**Substitutions in a nanobody against GlpE, round by round**

Target: thiosulfate sulfurtransferase GlpE, from bacteria: MNNFKRISTTDANELILRQTNLIDIRDQNSFNTRHIDNAINLNDENIESFIKEADKKIPTIVYCYHGHSSQNAAQYLSSMGFTEVYSVDGGFEDWKKSVI
Starting binder: a nanobody, numbered sequentially along the chain: DVQLVESGGGLVQPGGSLRLSCAASGRTDSLGITGWFRQAPGKEREFVVAIGPGGITYDAVSLEGRFTISRDNAKNTVYLQINSLRPEDTAVYYCASVRFKLGMASFSPENFDYWGQGTLVTVSS

Every structure and every binding effect described here is computed, not measured, so whether any of these designs really binds is unknown.

1. Asp29 sits in CDR1 of the binder. What happens when its side chain grows by one carbon but keeps its negative charge, p.Asp29Glu?
Result: The substitution ranks about level with the starting design, which stays the running best. Neither Asp29 nor Glu29 holds a steady contact with the target in this round. With no contact gained or lost here, a flat outcome is unsurprising.

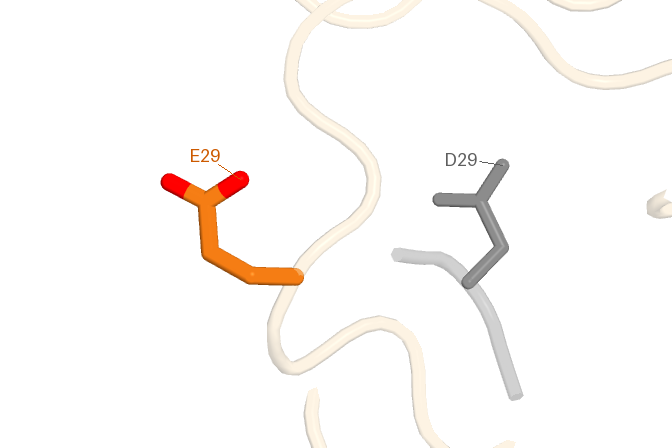
Close-up of p.Asp29Glu, with the old side chain in gray and the new one in orange; no target residue, which would be blue, is close enough to be drawn. In every panel, a dashed line is a polar contact in that particular model; a bond that most other predictions lack is treated as absent in the text.

2. Phe100 lies in CDR3. Does adding a hydroxyl to its ring, p.Phe100Tyr, change the ranking?
Result: It ranks far worse, and the starting design is kept. Phe100 rests against the target's Asn72, Ala73 and Tyr76, all on a helix. With Tyr100 the model gives no pose that can be trusted, so new contacts can't be read. A likely reason is that the added polar group suits this greasy contact poorly.

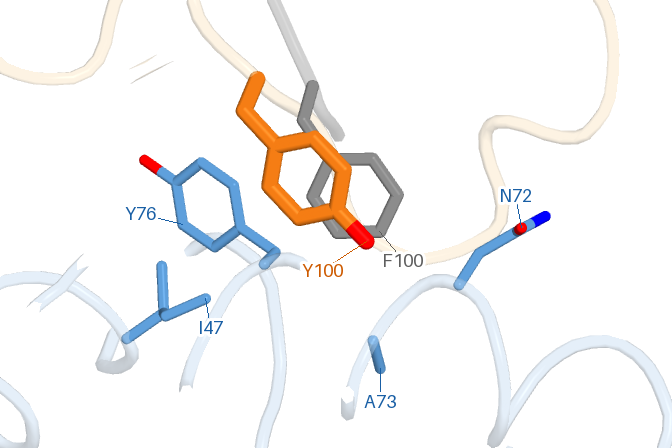
Close-up of p.Phe100Tyr, with target residues Ile47, Asn72, Ala73 and Tyr76.

3. What if the same CDR3 position stays greasy but gives up its aromatic ring, p.Phe100Leu?
Result: This version comes out far behind in the prediction, and the starting design remains the running best. The contacts at stake are again those of Phe100 with Asn72, Ala73 and Tyr76, and again the predicted complex is too uncertain to show what replaces them. Leucine is smaller and has no flat ring, which may leave that helix surface poorly covered.

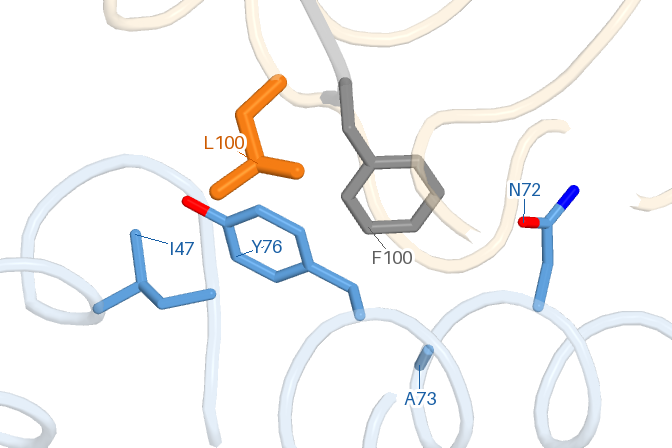
Close-up of p.Phe100Leu, with target residues Ile47, Asn72, Ala73 and Tyr76.

4. Ile56 is in CDR2. How does a long, positively charged side chain do there, p.Ile56Lys?
Result: It is far inferior by the score, so nothing is carried forward. Ile56 nestles against the target's His68, Gln71 and Asn72, and its backbone hydrogen-bonds to Asn72. The lysine version yields no reliable placement on the target. Burying a charge where a greasy side chain sat is probably costly.

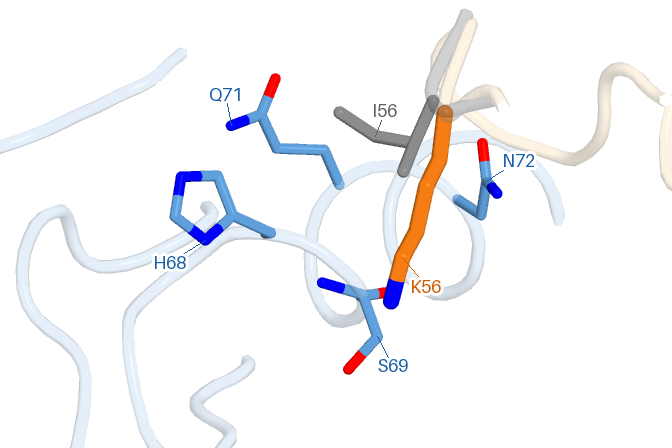
Close-up of p.Ile56Lys, the variant laid onto the earlier design's pose, with target residues His68, Ser69, Gln71 and Asn72.

5. Would a larger, aromatic but still greasy side chain serve at that position, p.Ile56Phe?
Result: The substitution ranks far lower than the starting design, which holds its place. Ile56 has the same neighbors as before, His68, Gln71 and Asn72, and the model can't settle on how the phenylalanine version would dock. Since greasiness is kept, the added bulk is the likelier problem.

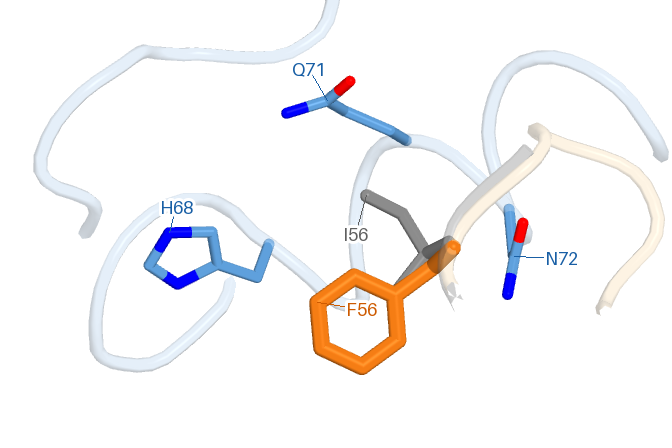
Close-up of p.Ile56Phe, the variant laid onto the earlier design's pose, with target residues His68, Gln71 and Asn72.

6. Leu102 is in CDR3. Does it matter if the same atoms are branched differently, p.Leu102Ile?
Result: The isoleucine version comes out ahead in the prediction and becomes the running best. Both side chains press against the target's Ile25, Leu42, Asn43 and Ile47, and in both the residue's backbone hydrogen-bonds to Asp44. The contacts are the same before and after, so they don't explain the gain; a slightly better fit of shape is only a guess.

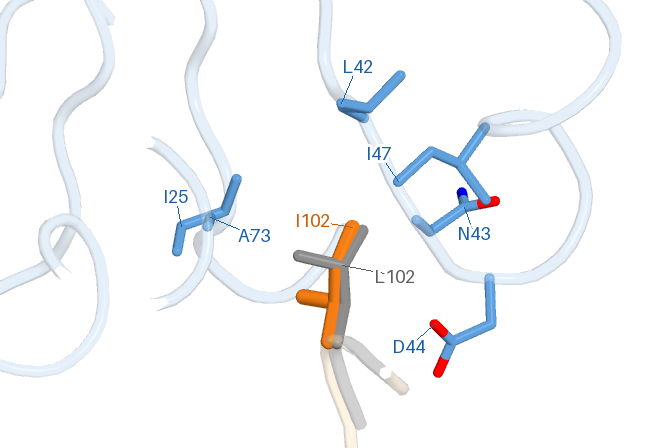
Close-up of p.Leu102Ile, with target residues Ile25, Leu42, Asn43, Asp44, Ile47 and Ala73.

7. With Ile102 in place, attention returns to CDR1. Can Asp29 be exchanged for an imidazole ring, p.Asp29His?
Result: No advantage appears: it ranks far worse, and the design with Ile102 stays the running best. Asp29 now just grazes the target's Ser79, a slim contact to lose. The histidine version has no dependable pose. Loss of the negative charge may matter, though no contact shows what that charge does.

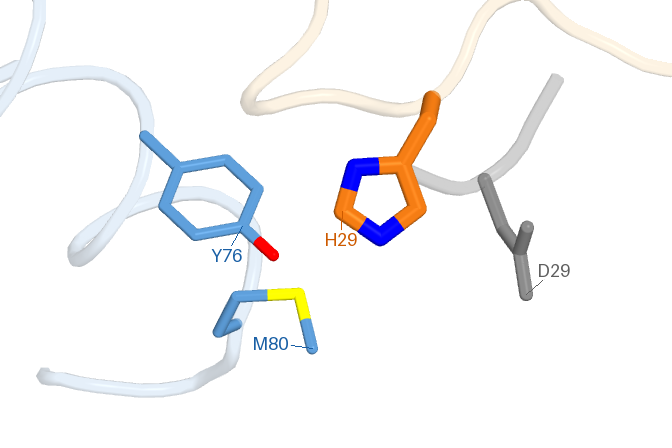
Close-up of p.Asp29His, the variant laid onto the earlier design's pose, with target residues Tyr76 and Met80.

8. How does the newly placed CDR3 isoleucine compare with a big aromatic side chain, p.Ile102Tyr?
Result: The tyrosine is far inferior by the score, and Ile102 is kept. Ile102 fills in against Ile25, Leu42, Asn43 and Ile47, with its backbone bonded to Asp44. Once tyrosine is there, the predicted binding arrangement is no longer clear. Tyrosine is both larger and more polar, which probably makes it a poor fit among these mostly greasy neighbors.

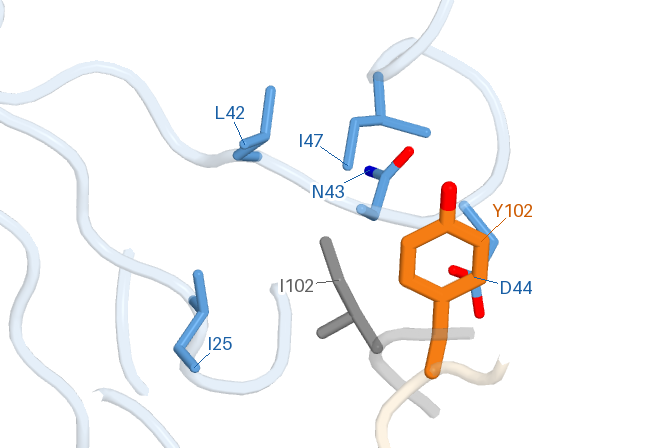
Close-up of p.Ile102Tyr, the variant laid onto the earlier design's pose, with target residues Ile25, Leu42, Asn43, Asp44 and Ile47.

9. Is a small, uncharged, polar side chain acceptable in CDR1, p.Asp29Thr?
Result: It comes out far behind the running best, which is unchanged. As before, Asp29 has only a glancing contact with Ser79, and the threonine version leaves the model without a convincing complex. The slight contact can't account for so large a drop; the missing negative charge is a possible cause.

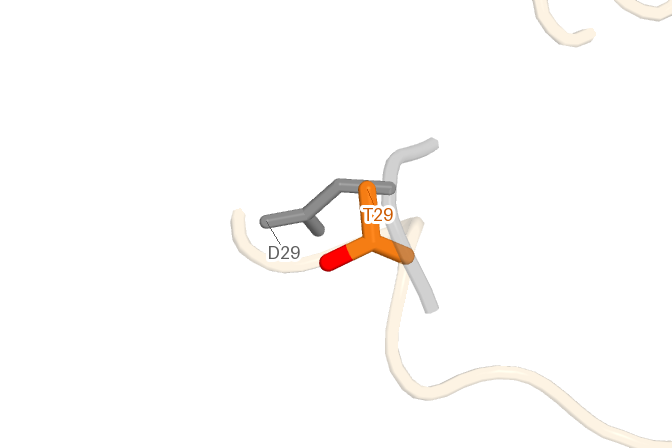
Close-up of p.Asp29Thr; no target residue is close enough to be drawn.

10. Pro53 is in CDR2. What follows from replacing its ring with a flexible greasy side chain, p.Pro53Ile?
Result: The substitution ranks far worse, and Pro53 stays. Pro53 lies against the target's Asn72 and Gln75. With isoleucine, no pose is certain enough to interpret. Proline stiffens the backbone in a way isoleucine doesn't, so the loop may lose a shape it needs.

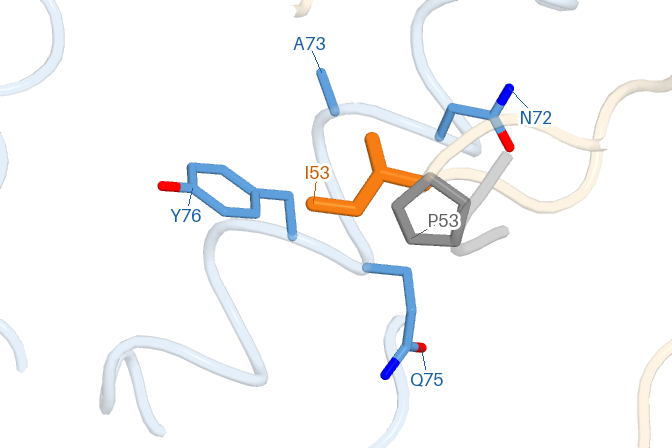
Close-up of p.Pro53Ile, the variant laid onto the earlier design's pose, with target residues Asn72, Ala73, Gln75 and Tyr76.

11. How does p.Asp29Glu, the CDR1 substitution of round 1, rank now that Ile102 is present?
Result: This time it is superior by the score, and the running best now carries Glu29 and Ile102. Asp29 only brushed Ser79, whereas the longer Glu29 lies along Met80. Elsewhere, Phe100 also reaches Ile47, while the backbones of Gly55 and Ile56 lose their hydrogen bonds to Asn72. The extra reach of glutamate plausibly helps, but with contacts both won and lost the balance is uncertain.

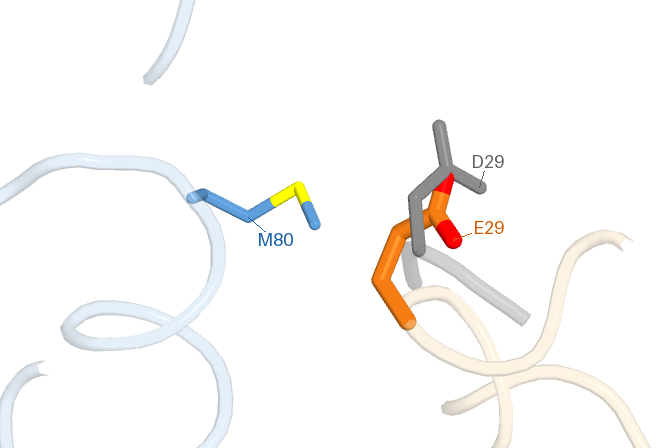
Close-up of p.Asp29Glu, with target residue Met80.

12. Can the CDR2 isoleucine give way to a polar ring, p.Ile56His?
Result: It ranks worse than the running best, which keeps Ile56. Ile56 touches His68, Gln71 and Asn72; His56 keeps only His68. A polar ring seems to cover this patch less well than a compact greasy side chain.

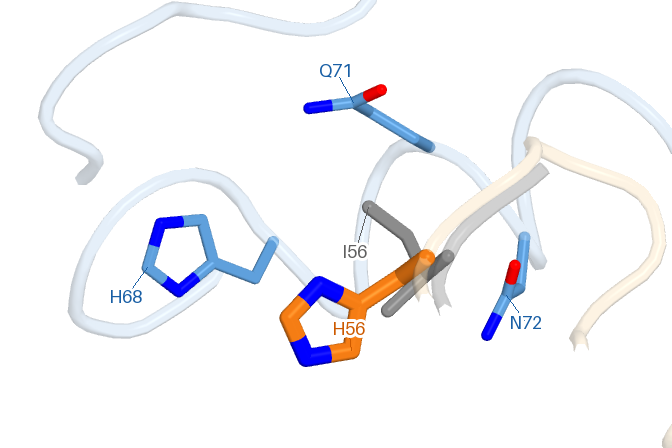
Close-up of p.Ile56His, with target residues His68, Gln71 and Asn72.

13. Ser30 is next to Glu29 in CDR1. What does trading its small polar side chain for a greasy one do, p.Ser30Ile?
Result: The substitution ranks higher, and the running best now holds Glu29, Ile30 and Ile102. Residue 30 itself has only a marginal contact with the target's Tyr76, before and after. The visible change is next door, where the backbone of Glu29 gains a hydrogen bond to Ser79. That bond may contribute to the gain, though how Ile30 would bring it about isn't shown.

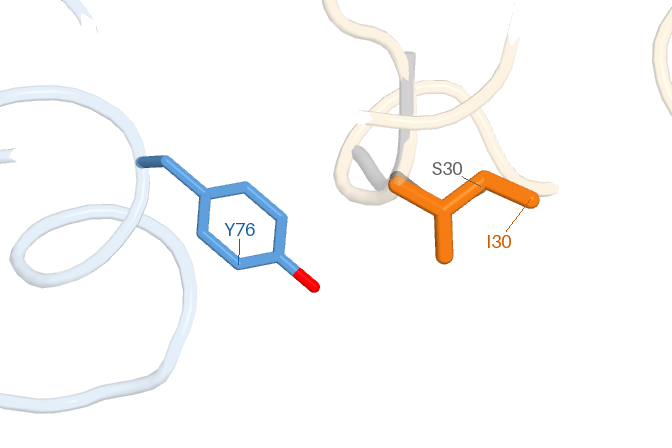
Close-up of p.Ser30Ile, with target residue Tyr76.

14. Does Glu29 need its charge, or will a neutral side chain of nearly the same size do, p.Glu29Gln?
Result: Glutamine comes out far behind in the prediction, and Glu29 is kept. Glu29 lies against Met80 and its backbone bonds to Ser79; for Gln29 no trustworthy pose emerges. As size hardly changes, the lost charge is the natural suspect, even though no charged partner appears among the contacts.

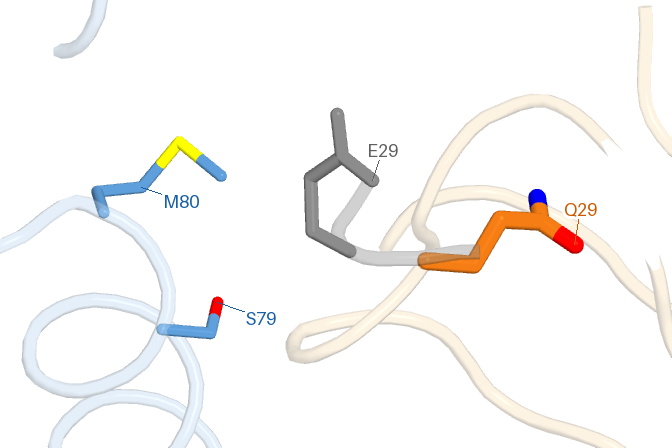
Close-up of p.Glu29Gln, the variant laid onto the earlier design's pose, with target residues Ser79 and Met80.

15. Tyr58 is in CDR2. What is its hydroxyl worth, p.Tyr58Phe?
Result: The phenylalanine version ranks worse, so Tyr58 stays. Tyr58 hydrogen-bonds to the target's Asn72, while Phe58 merely skims that residue. Removing the hydroxyl removes the bond, which fits the drop.

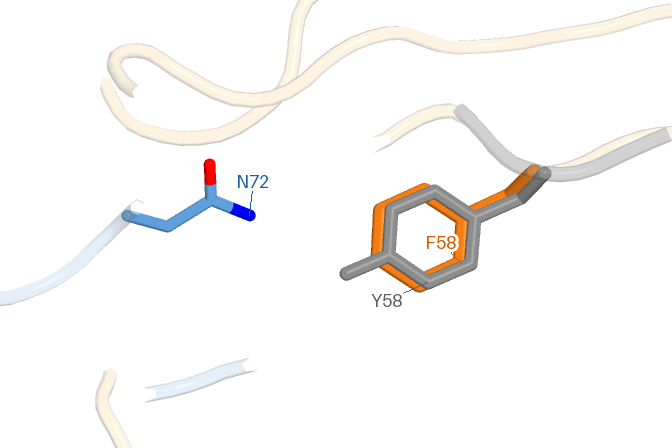
Close-up of p.Tyr58Phe, with target residue Asn72.

16. Can a histidine ring stand in for the glutamate in CDR1, p.Glu29His?
Result: It is far inferior by the score, and the running best is unchanged. The contacts put at risk are those of Glu29 with Met80 and, through its backbone, Ser79. The model offers no firm picture of the histidine version. Once more the negative charge is gone, and that may be the cause.

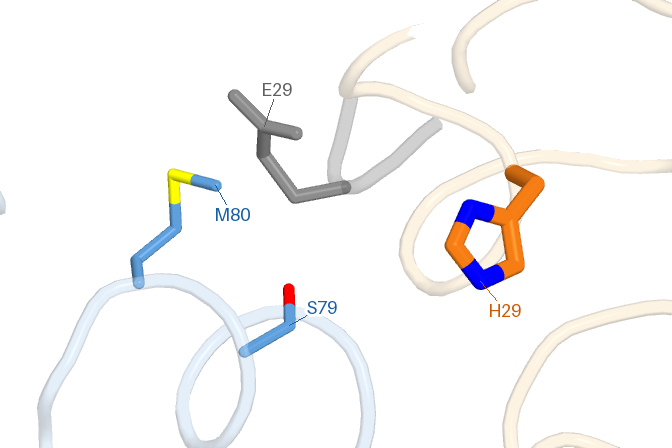
Close-up of p.Glu29His, the variant laid onto the earlier design's pose, with target residues Ser79 and Met80.

17. How does a polar ring fare in place of the CDR2 proline, p.Pro53His?
Result: The substitution ranks far lower, and Pro53 remains. Pro53 sits snugly against Asn72 and Gln75, but His53 meets both only lightly. Histidine lacks proline's stiffness, so a less well-held loop is one possible reason.

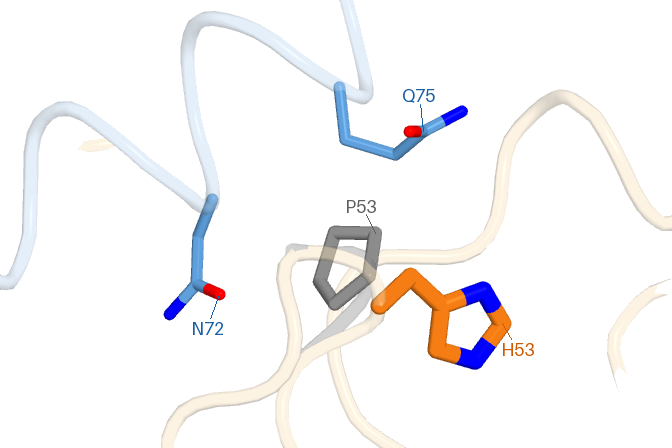
Close-up of p.Pro53His, with target residues Asn72 and Gln75.

18. What does a negative charge do at the CDR3 phenylalanine, p.Phe100Glu?
Result: Glutamate ranks far worse, and Phe100 is kept. Phe100 now touches Ile47, Asn72, Ala73 and Tyr76, and the glutamate version gives no pose worth reading. A charged side chain is probably badly placed against such a largely greasy surface.

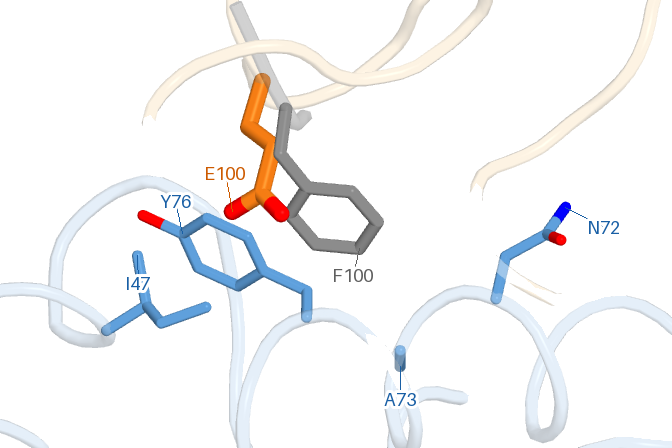
Close-up of p.Phe100Glu, the variant laid onto the earlier design's pose, with target residues Ile47, Asn72, Ala73 and Tyr76.

The overall best design carries p.Asp29Glu, p.Ser30Ile and p.Leu102Ile, and it ranks far better than the starting design in the prediction.

Final design: DVQLVESGGGLVQPGGSLRLSCAASGRTEILGITGWFRQAPGKEREFVVAIGPGGITYDAVSLEGRFTISRDNAKNTVYLQINSLRPEDTAVYYCASVRFKIGMASFSPENFDYWGQGTLVTVSS

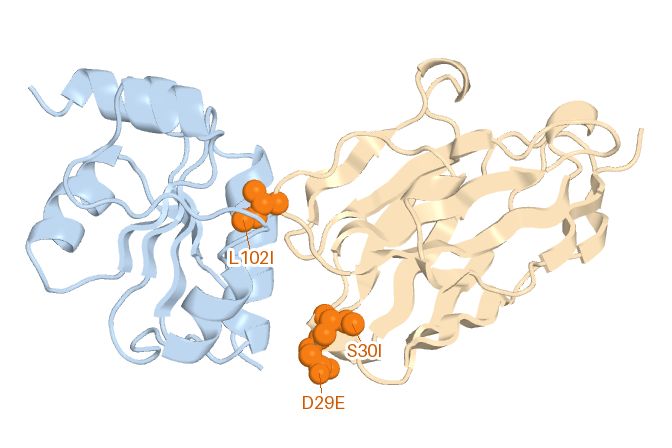
The whole final complex, with the target in pale blue, the binder in pale orange, and the side chains that differ from the start as orange spheres.

**What this target wants from a binder**

The predictions favor a binder whose CDR2 and CDR3 grip the helix around Asn72, while CDR3 also reaches the loop at Leu42 to Asp44. At position 100 they favor phenylalanine: losing the ring, adding a hydroxyl or introducing a charge all rank far worse. Position 102 calls for a compact, branched, greasy side chain, with isoleucine ahead of leucine and tyrosine far behind.

In CDR2, the predictions favor isoleucine at 56 over lysine, phenylalanine or histidine, proline at 53 over isoleucine or histidine, and at 58 a tyrosine that can hydrogen-bond to Asn72. The backbones of Gly54 and Gly103 also bond to the target, to Asn72 and Asp44, but no substitution tests either glycine.

In CDR1, an acidic side chain at 29 is favored, and the neutral or histidine replacements are best avoided. Glutamate's edge over aspartate appears only once Ile102 is present, so it may depend on context. Isoleucine at 30 also helps in the prediction, but it is tried only alongside Glu29 and Ile102, and its own contact with the target is slight.